# Reading mutations in a minibinder against a DUF1330 protein

The target is a DUF1330 domain-containing protein from a Flavobacteriales bacterium. The binding site spans a helical surface rich in charged side chains, hydrophobic residues on the adjoining strands, and nearby loops.

Target sequence: MKAFGIFDVLSIHDEEGMARYREQVVPVVERFGGRYVAVGGPLEPVEGAERPTFPVIIEFPDMDCARAWYGSAEYAELKDLRHRSAHTQAYFLQAII

The binder is a 69-residue miniprotein that lays two helices against this site.

Starting binder sequence: RTKEEIKERTIEFLKKLIRGYKLGILAYIQELKDNPGDKKLRRELKSQIKKNAKDRKSTIKSLKRVKAQ

Structure prediction before any mutation:
């Protein structure tokens, strides 16, 4: 069953760091079978008091691929760069279909 | 995947980001028009428009850098 990486980029304090991340991340995600399915929007809030800031959804073939990506040596330097450059929240979500 | 294919996939991604920021700005502008009396919401929307515009400009610079590689 598919898995989703659900990210929200809450703020960016190092614009150049995030630029370098965006320039390099796609091939690393794809190496683990991931693909971007949503990036920022367009976003239309429909209910609730809180709203996402900049949501990103990455689809993986399964949860093992998502975990392998996130914990990989290939992603490690980019993950560190993102953590130094921006405040994000993230979790993995198992698809039911 | 060849180096050229990886570059093209990155270019496609950056273009989608740039479009996403523009569409987000347009949506926030419409939301401002729909909520003329909500001062707190309007302040938040104006802040988001500025942030999206800044991030869009930064992403355009990334696109130029990648294309030049």
């Amino acid at each position: 069953m598919k898995a989703f990486g659900i990210f929200d980029v809450l703020s960016i304090h190092d614009e150049e760091g995030m630029a370098r991340y965006r320039e390099q991340v796609v091939p690393v995600v794809e190496r683990f079978g991931g693909r971007y399915v949503a990036v920022g929007g367009p976003l239309e809030p429909v209910e609730g008091a809180e709203r996402p800031t900049f949501p990103v959804i990455i689809e993986f073939p399964d949860m093992d691929c998502a975990r392998a990506w996130y914990g990989s040596a290939e992603y490690a330097e980019l993950k560190d760069l993102r953590h130094r450059s921006a405040h994000t929240q993230a979790y993995f979500l198992q698809a039911i279909i | 995947r060849t180096k050229e294919e990886i570059k093209e996939r990155t270019i496609e991604f950056l273009k989608k980001l740039i479009r996403g920021y523009k569409l987000g700005i347009l949506a926030y502008i419409q939301e401002l028009k729909d909520n003329p009396g909500d001062k707190k919401l309007r302040r938040e929307l104006k802040s988001q428009i500025k942030k999206n515009a800044k991030d869009r400009k930064s992403t355009i610079k990334s696109l130029k850098r990648v294309k030049a590689q």

All structures and binding changes described here are computational predictions, not experimental observations. Each round mutates the working design, meaning the best binder so far, and is compared with it.

## Round 1: I29→K

Carrying I29→K, the complex is predicted to be about as stable as with the working design. Binder position 29 lies in helix 1, and neither isoleucine nor lysine makes a lasting contact with the target from there. That probably explains why trading a hydrophobic side chain for a charged one matters so little. The mutation is not kept.

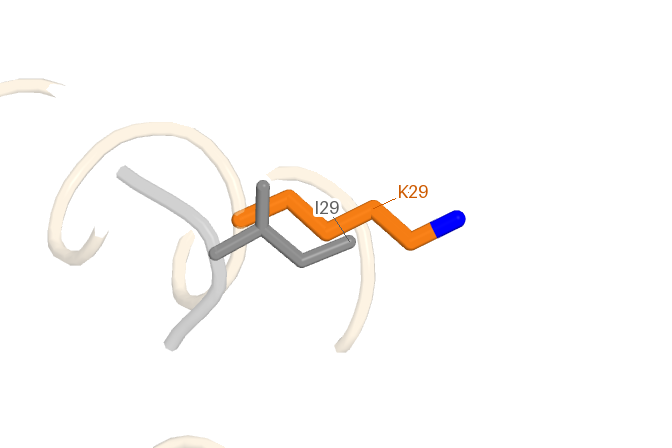
Binder I29→K, with the old side chain gray and the new one orange; target residues, blue in close-ups, are too distant to be drawn here. Dashes in these pictures mark polar contacts in a single prediction; the discussion ignores those that don't recur across predictions.

## Round 2: F13→I

For F13→I, predicted affinity falls far below that of the working design. Binder F13, in helix 1, rests against target V26 and Y36, bridging a helix and a strand. The isoleucine variant cannot be placed reliably on the target, so its contacts are unknown. A smaller, branched side chain plausibly fails to fill the space the ring occupies. F13 stays.

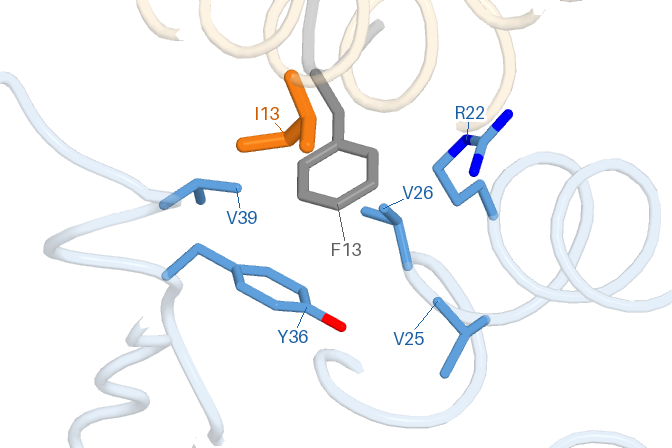
Binder F13→I with target R22, V25, V26, Y36 and V39.

## Round 3: I6→E

The I6→E mutant is predicted to be affinity-enhancing. Binder I6, early in helix 1, lies against target P27. Glutamate preserves that contact and adds a salt bridge to target R31, while binder F13 gains contact with target V39. The likely advantage is that glutamate does two jobs: its carbon atoms cover the proline, and its carboxylate pairs with a nearby positive charge. E6 enters the working design.

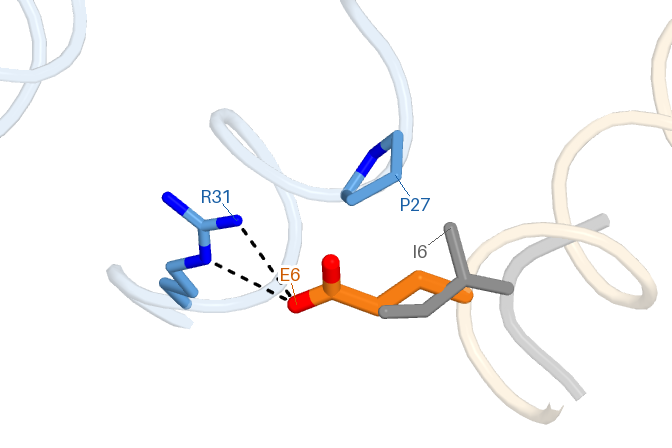
Binder I6→E with target P27 and R31.

## Round 4: L17→I, L45→M and S58→A

With L17→I, L45→M and S58→A, the modelled complex appears about as stable as that of the working design. In helix 1, binder L17 touches target V39, and isoleucine extends this to R22 and F54. In helix 2, methionine loses the glancing contact of binder L45 with target R51. Alanine gives up the hydrogen bond from binder S58 to target R22 and sits against target E15.

Elsewhere, binder Y21 gains a hydrogen bond to target R22 amid other packing shifts. Gains and losses may cancel, or each may be minor. None of the mutations is kept.

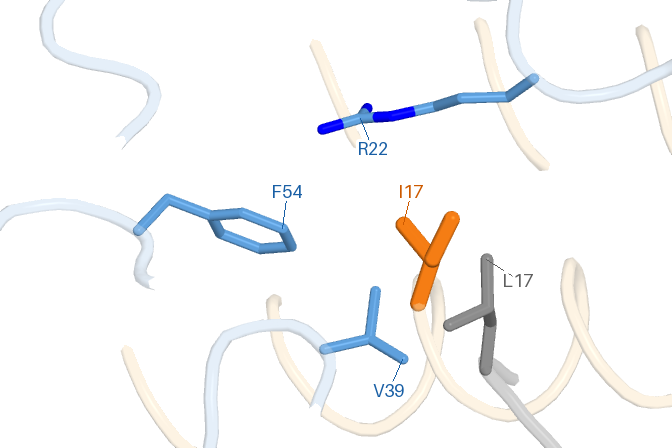
Binder L17→I with target R22, V39 and F54.

## Round 5: R65→V

Predicted affinity for R65→V shows no real departure from the working design. Binder R65, late in helix 2, forms salt bridges with target E16 and E23 but also lies near the positive target R20. Valine retains only the packing against E23. Relief from repulsion may offset the lost attractions, and exposed salt bridges often contribute little because water competes for the charges. R65 remains.

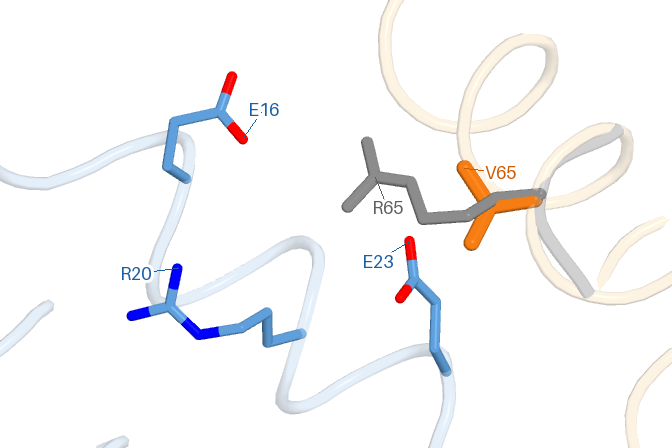
Binder R65→V with target E16, R20 and E23.

## Round 6: F13→L

The prediction classes F13→L as affinity-reducing. Leucine meets the same target residues as binder F13, namely V26, Y36 and V39, so the contacts alone do not explain the decline. Together with the isoleucine result, it suggests that a broad, flat ring fits this patch better than a smaller aliphatic group. The working design keeps F13.

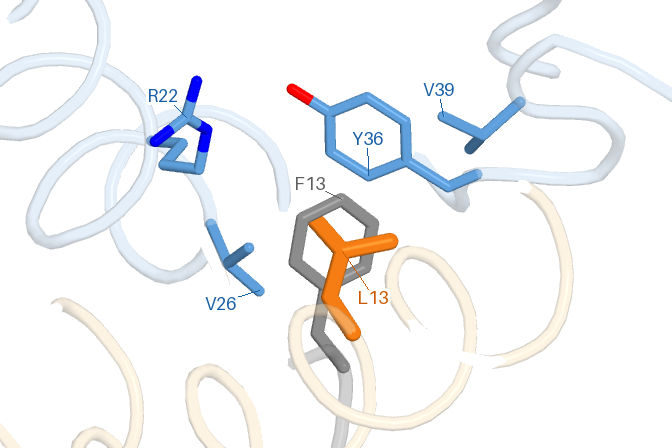
Binder F13→L with target R22, V26, Y36 and V39.

## Round 7: S62→L

Carrying S62→L, the complex is predicted to be less stable than with the working design. Binder S62, in helix 2, sits against target E23 and hydrogen-bonds to it. Leucine touches target A19 and E23 but cannot form that bond.

Contacts around target R22 also rearrange: binder F13 and Y21 engage it, while L14 and S58 let go. A small polar side chain seems to suit this spot better than added hydrophobic bulk, and S62 is retained.

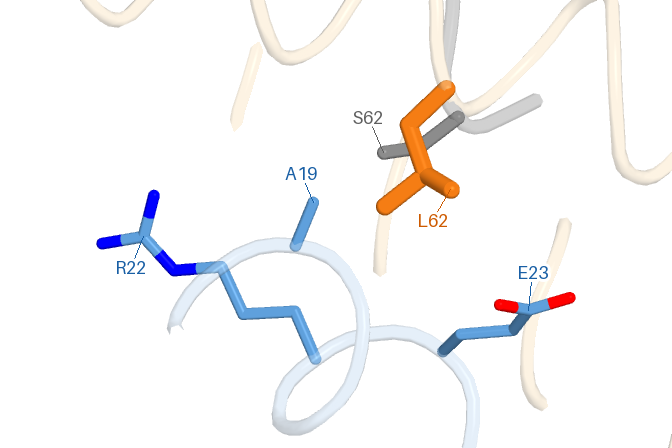
Binder S62→L with target A19, R22 and E23.

## Round 8: L17→K, L41→D and R65→H

Together, L17→K, L41→D and R65→H bring a steep decline in predicted affinity. In the working design, binder L17 contacts target V39, binder L41 in helix 2 grazes target R51, and binder R65 pairs with target E16 and E23. The variant has no dependable bound arrangement to compare with these.

Lysine at position 17 is a reasonable suspect, since placing a charge against a hydrophobic surface is costly and position 65 has already tolerated valine. The three effects cannot be separated, however, and all three mutations are dropped.

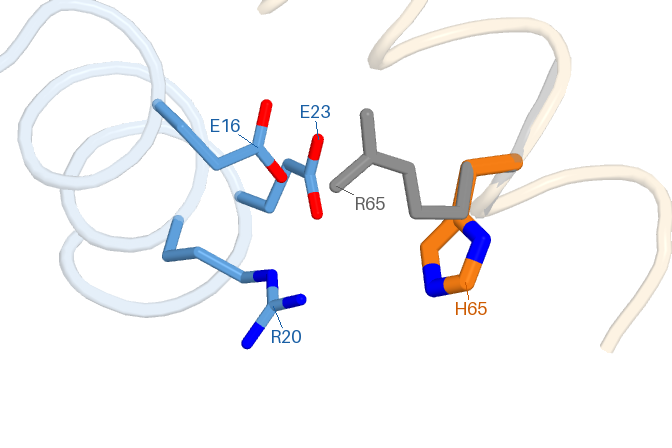
Binder R65→H, with the variant laid onto the earlier design's pose, beside target E16, R20 and E23.

## Round 9: D55→S

The D55→S mutant is computed to be affinity-enhancing. Binder D55, in helix 2, holds a negative charge close to the equally negative target E15. Serine removes that charge and hydrogen-bonds to target E15 and R22.

Nearby, binder Y21 gains a hydrogen bond to target R22 and binder S58 gains one to target E15, although binder K54 loses its salt bridge to E15. Replacing repulsion with a compatible hydroxyl is the likely benefit. S55 joins the working design.

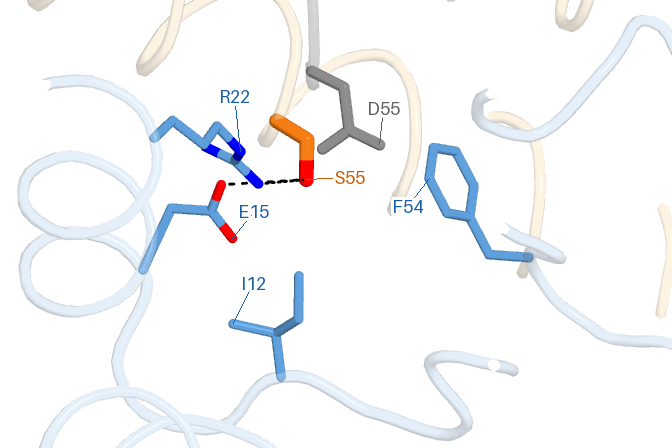
Binder D55→S with target I12, E15, R22 and F54.

## Round 10: E6→D, R19→K and Q48→R

With E6→D, R19→K and Q48→R, the modelled complex appears more stable than that of the working design. Aspartate at binder position 6 preserves the contacts with target P27 and R31. Position 19, in helix 1, has no persistent target partner before or after.

The largest contact change is in helix 2, where binder Q48 only brushes target T53. Arginine lies along target R51, despite their shared charge, and hydrogen-bonds to the backbone of target P52 and T53. Meanwhile, binder S58 loses its hydrogen bonds to target E15 and R22. The new hold on the loop could explain the gain, but no variant isolates it. All three mutations are carried forward.

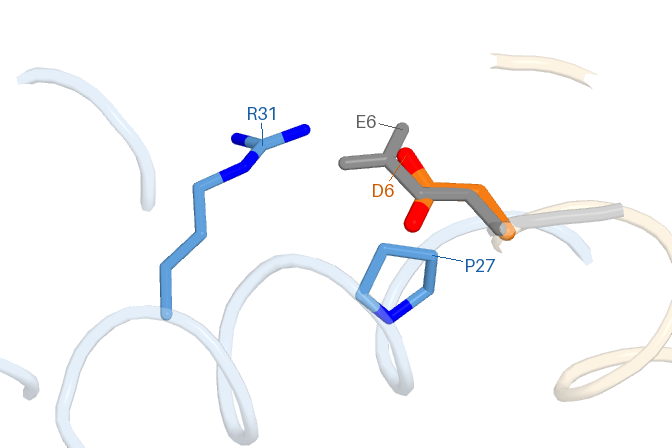
Binder E6→D with target P27 and R31.

## Round 11: K54→L

Predicted affinity for K54→L is level with the working design. Binder K54, in helix 2, now rests against target E15 without a salt bridge, and leucine offers similar packing, which may be all this spot provides. The distant salt bridge between binder D6 and target R31 also disappears, with no evident net cost. The mutation is not adopted.

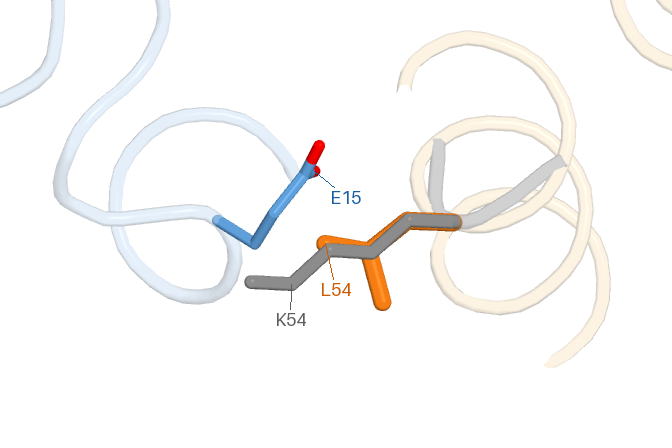
Binder K54→L with target E15.

## Round 12: F13→W, G24→R and R65→E

The mutant combining F13→W, G24→R and R65→E is predicted to be affinity-reducing. Tryptophan keeps the contacts of binder F13 with target V26, Y36 and V39. Binder G24, in helix 1, only skims target G41 and P42, whereas arginine contacts target G40, G41 and F54 and hydrogen-bonds to the backbone of G41 and T53.

Glutamate at binder position 65 trades salt bridges with target E16 and E23 for one with R20, and sits near the negative E23. Binder S62 also loses a hydrogen bond to the backbone of target A19. Crowding by the larger residues or charge repulsion may outweigh the new contacts, but the cause is unresolved. The set is discarded.

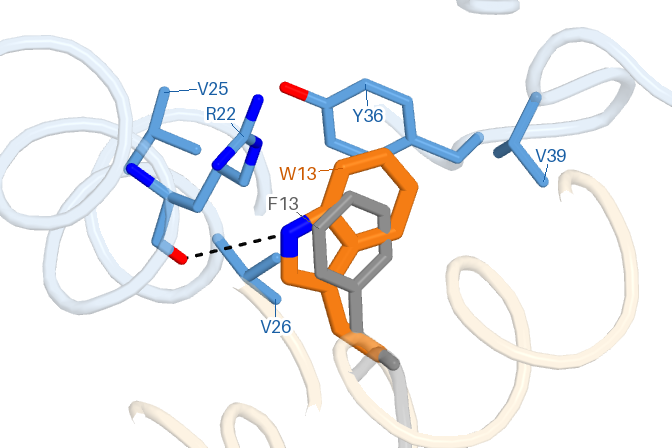
Binder F13→W with target R22, V25, V26, Y36 and V39.

## Round 13: R9→F, F13→L and S58→Q

Carrying R9→F, F13→L and S58→Q, the complex is predicted to be far less stable than with the working design. Binder R9, in helix 1, forms a salt bridge with target E30, which phenylalanine can only lean against. Leucine at position 13 again meets target V26, Y36 and V39. Glutamine at position 58 keeps serine's contact with target E15, reaches A19 and hydrogen-bonds to E16.

Elsewhere, binder L17 gains target F54, while binder L14 loses target R22 and binder S62 loses its bond to target A19. F13→L is unfavorable alone, so it probably contributes, and the missing salt bridge may deepen the loss. None is kept.

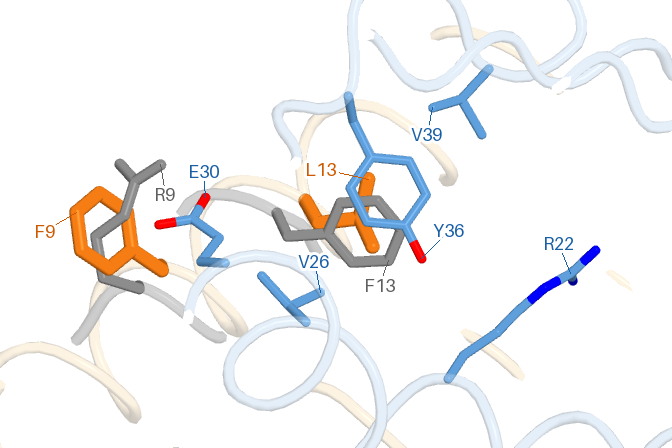
Binder F13→L and R9→F with target R22, V26, E30, Y36 and V39.

## Round 14: E31→K

For E31→K, predicted affinity declines from the working design. Binder E31, in helix 1, forms a salt bridge with target R51, and lysine pairs with target E44 instead. Target R51 finds a new partner in the binder's own E44 but loses contact with binder R48. Binder Y21 also loses its hydrogen bond to target R22.

One reading is that the acid at position 31 helps hold the two arginines together, a role the new salt bridges do not fill. E31 stays.

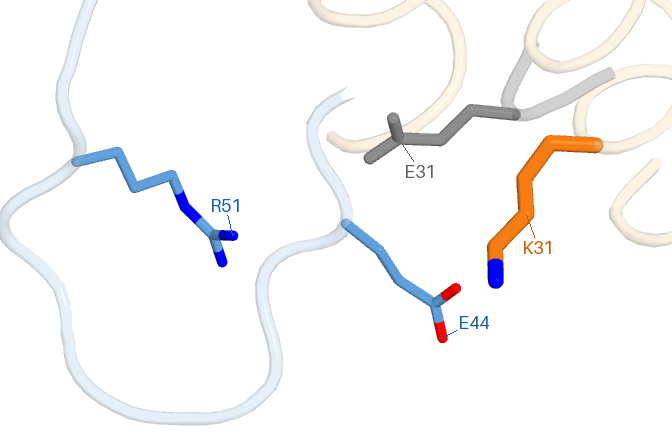
Binder E31→K with target E44 and R51.

## Round 15: K54→R

The prediction classes K54→R as affinity-neutral. Like lysine, arginine at binder position 54 lies against target E15 without forming a salt bridge. The same charge and the same contact are consistent with an unchanged result, and K54 remains.

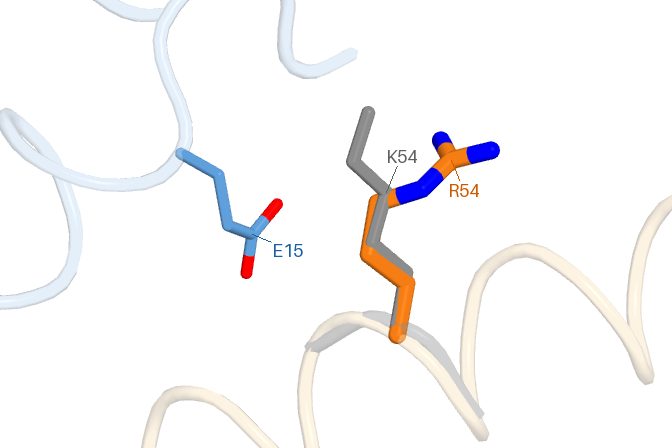
Binder K54→R with target E15.

## Round 16: G20→P

With G20→P, the modelled complex appears less stable than that of the working design. Binder G20, in the middle of helix 1, lightly touches target G41. Proline makes only faint contact with target V39 and G41. Binder S58 regains a hydrogen bond to target R22, while binder S62 loses its bond to the backbone of target A19.

Proline lacks the backbone hydrogen that a helix relies on, so distortion of helix 1 is a plausible cause. G20 is retained.

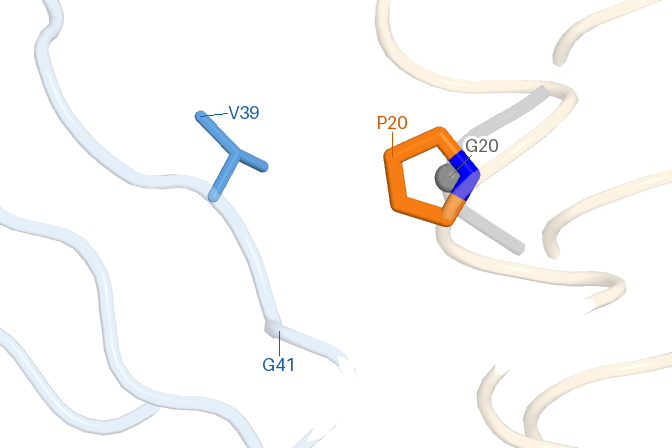
Binder G20→P with target V39 and G41.

## Round 17: K54→E

Predicted affinity for K54→E is about the same as for the working design. Binder K54 rests against target E15, while glutamate hardly reaches it, which may limit repulsion between the two acids. With leucine and arginine also neutral, this contact seems to contribute little. The mutation is not kept.

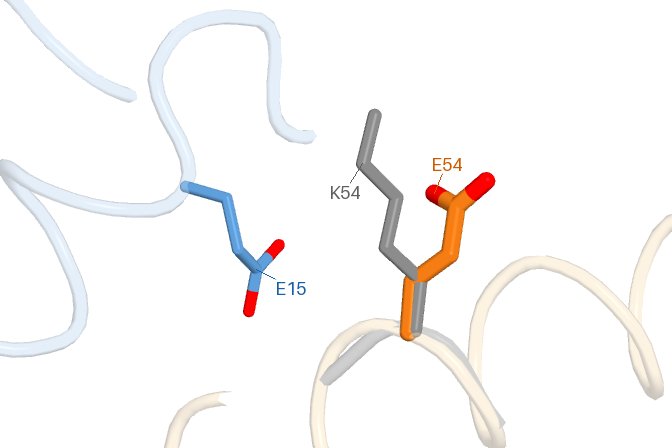
Binder K54→E with target E15.

## The resulting design

The best design overall comes from round 10. It differs from the start by I6→D, R19→K, Q48→R and D55→S, and is predicted to bind far better, with a confidently modelled interface.

Final binder sequence: RTKEEDKERTIEFLKKLIKGYKLGILAYIQELKDNPGDKKLRRELKSRIKKNAKSRKSTIKSLKRVKAQ

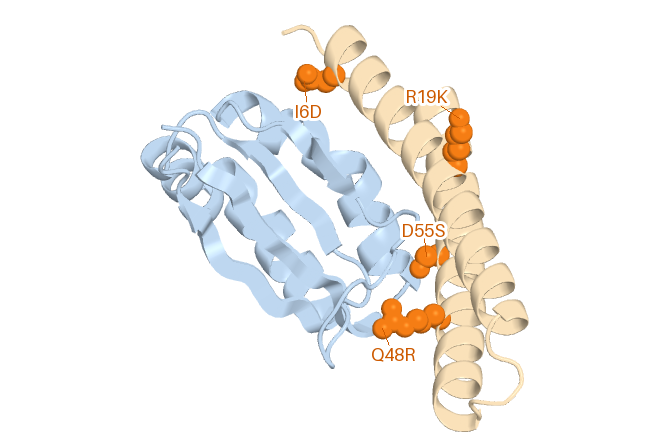
The final complex, with the target pale blue, the binder pale orange and the side chains that differ from the start as orange spheres.

## What this target wants from a binder

The predictions favor a hydrophobic center on binder helix 1, with phenylalanine at position 13 against target V26, Y36 and V39. Binder L14, L17, Y21 and L23 extend the packing over target R22, V39, F54 and P42, though none is tested alone.

Around that center, they favor an acid at binder position 6 near target R31 and another at position 31 near target R51. On helix 2, they favor serines at positions 55 and 62, hydrogen-bonding to target E15 and E23. Arginine also looks useful at position 9, beside target E30, and at position 48, beside the backbone of target P52 and T53, but that evidence comes from combined mutations. Binder positions 29, 54 and 65 tolerate the single mutations tried.

The predictions argue against smaller aliphatic residues at binder position 13, proline at 20, lysine at 31, aspartate at 55 and leucine at 62. Tryptophan at 13 and lysine at 17 warrant caution, although each appears only within an unfavorable combination. On this surface, suitable shape and charge appear to matter more than simply adding contacts.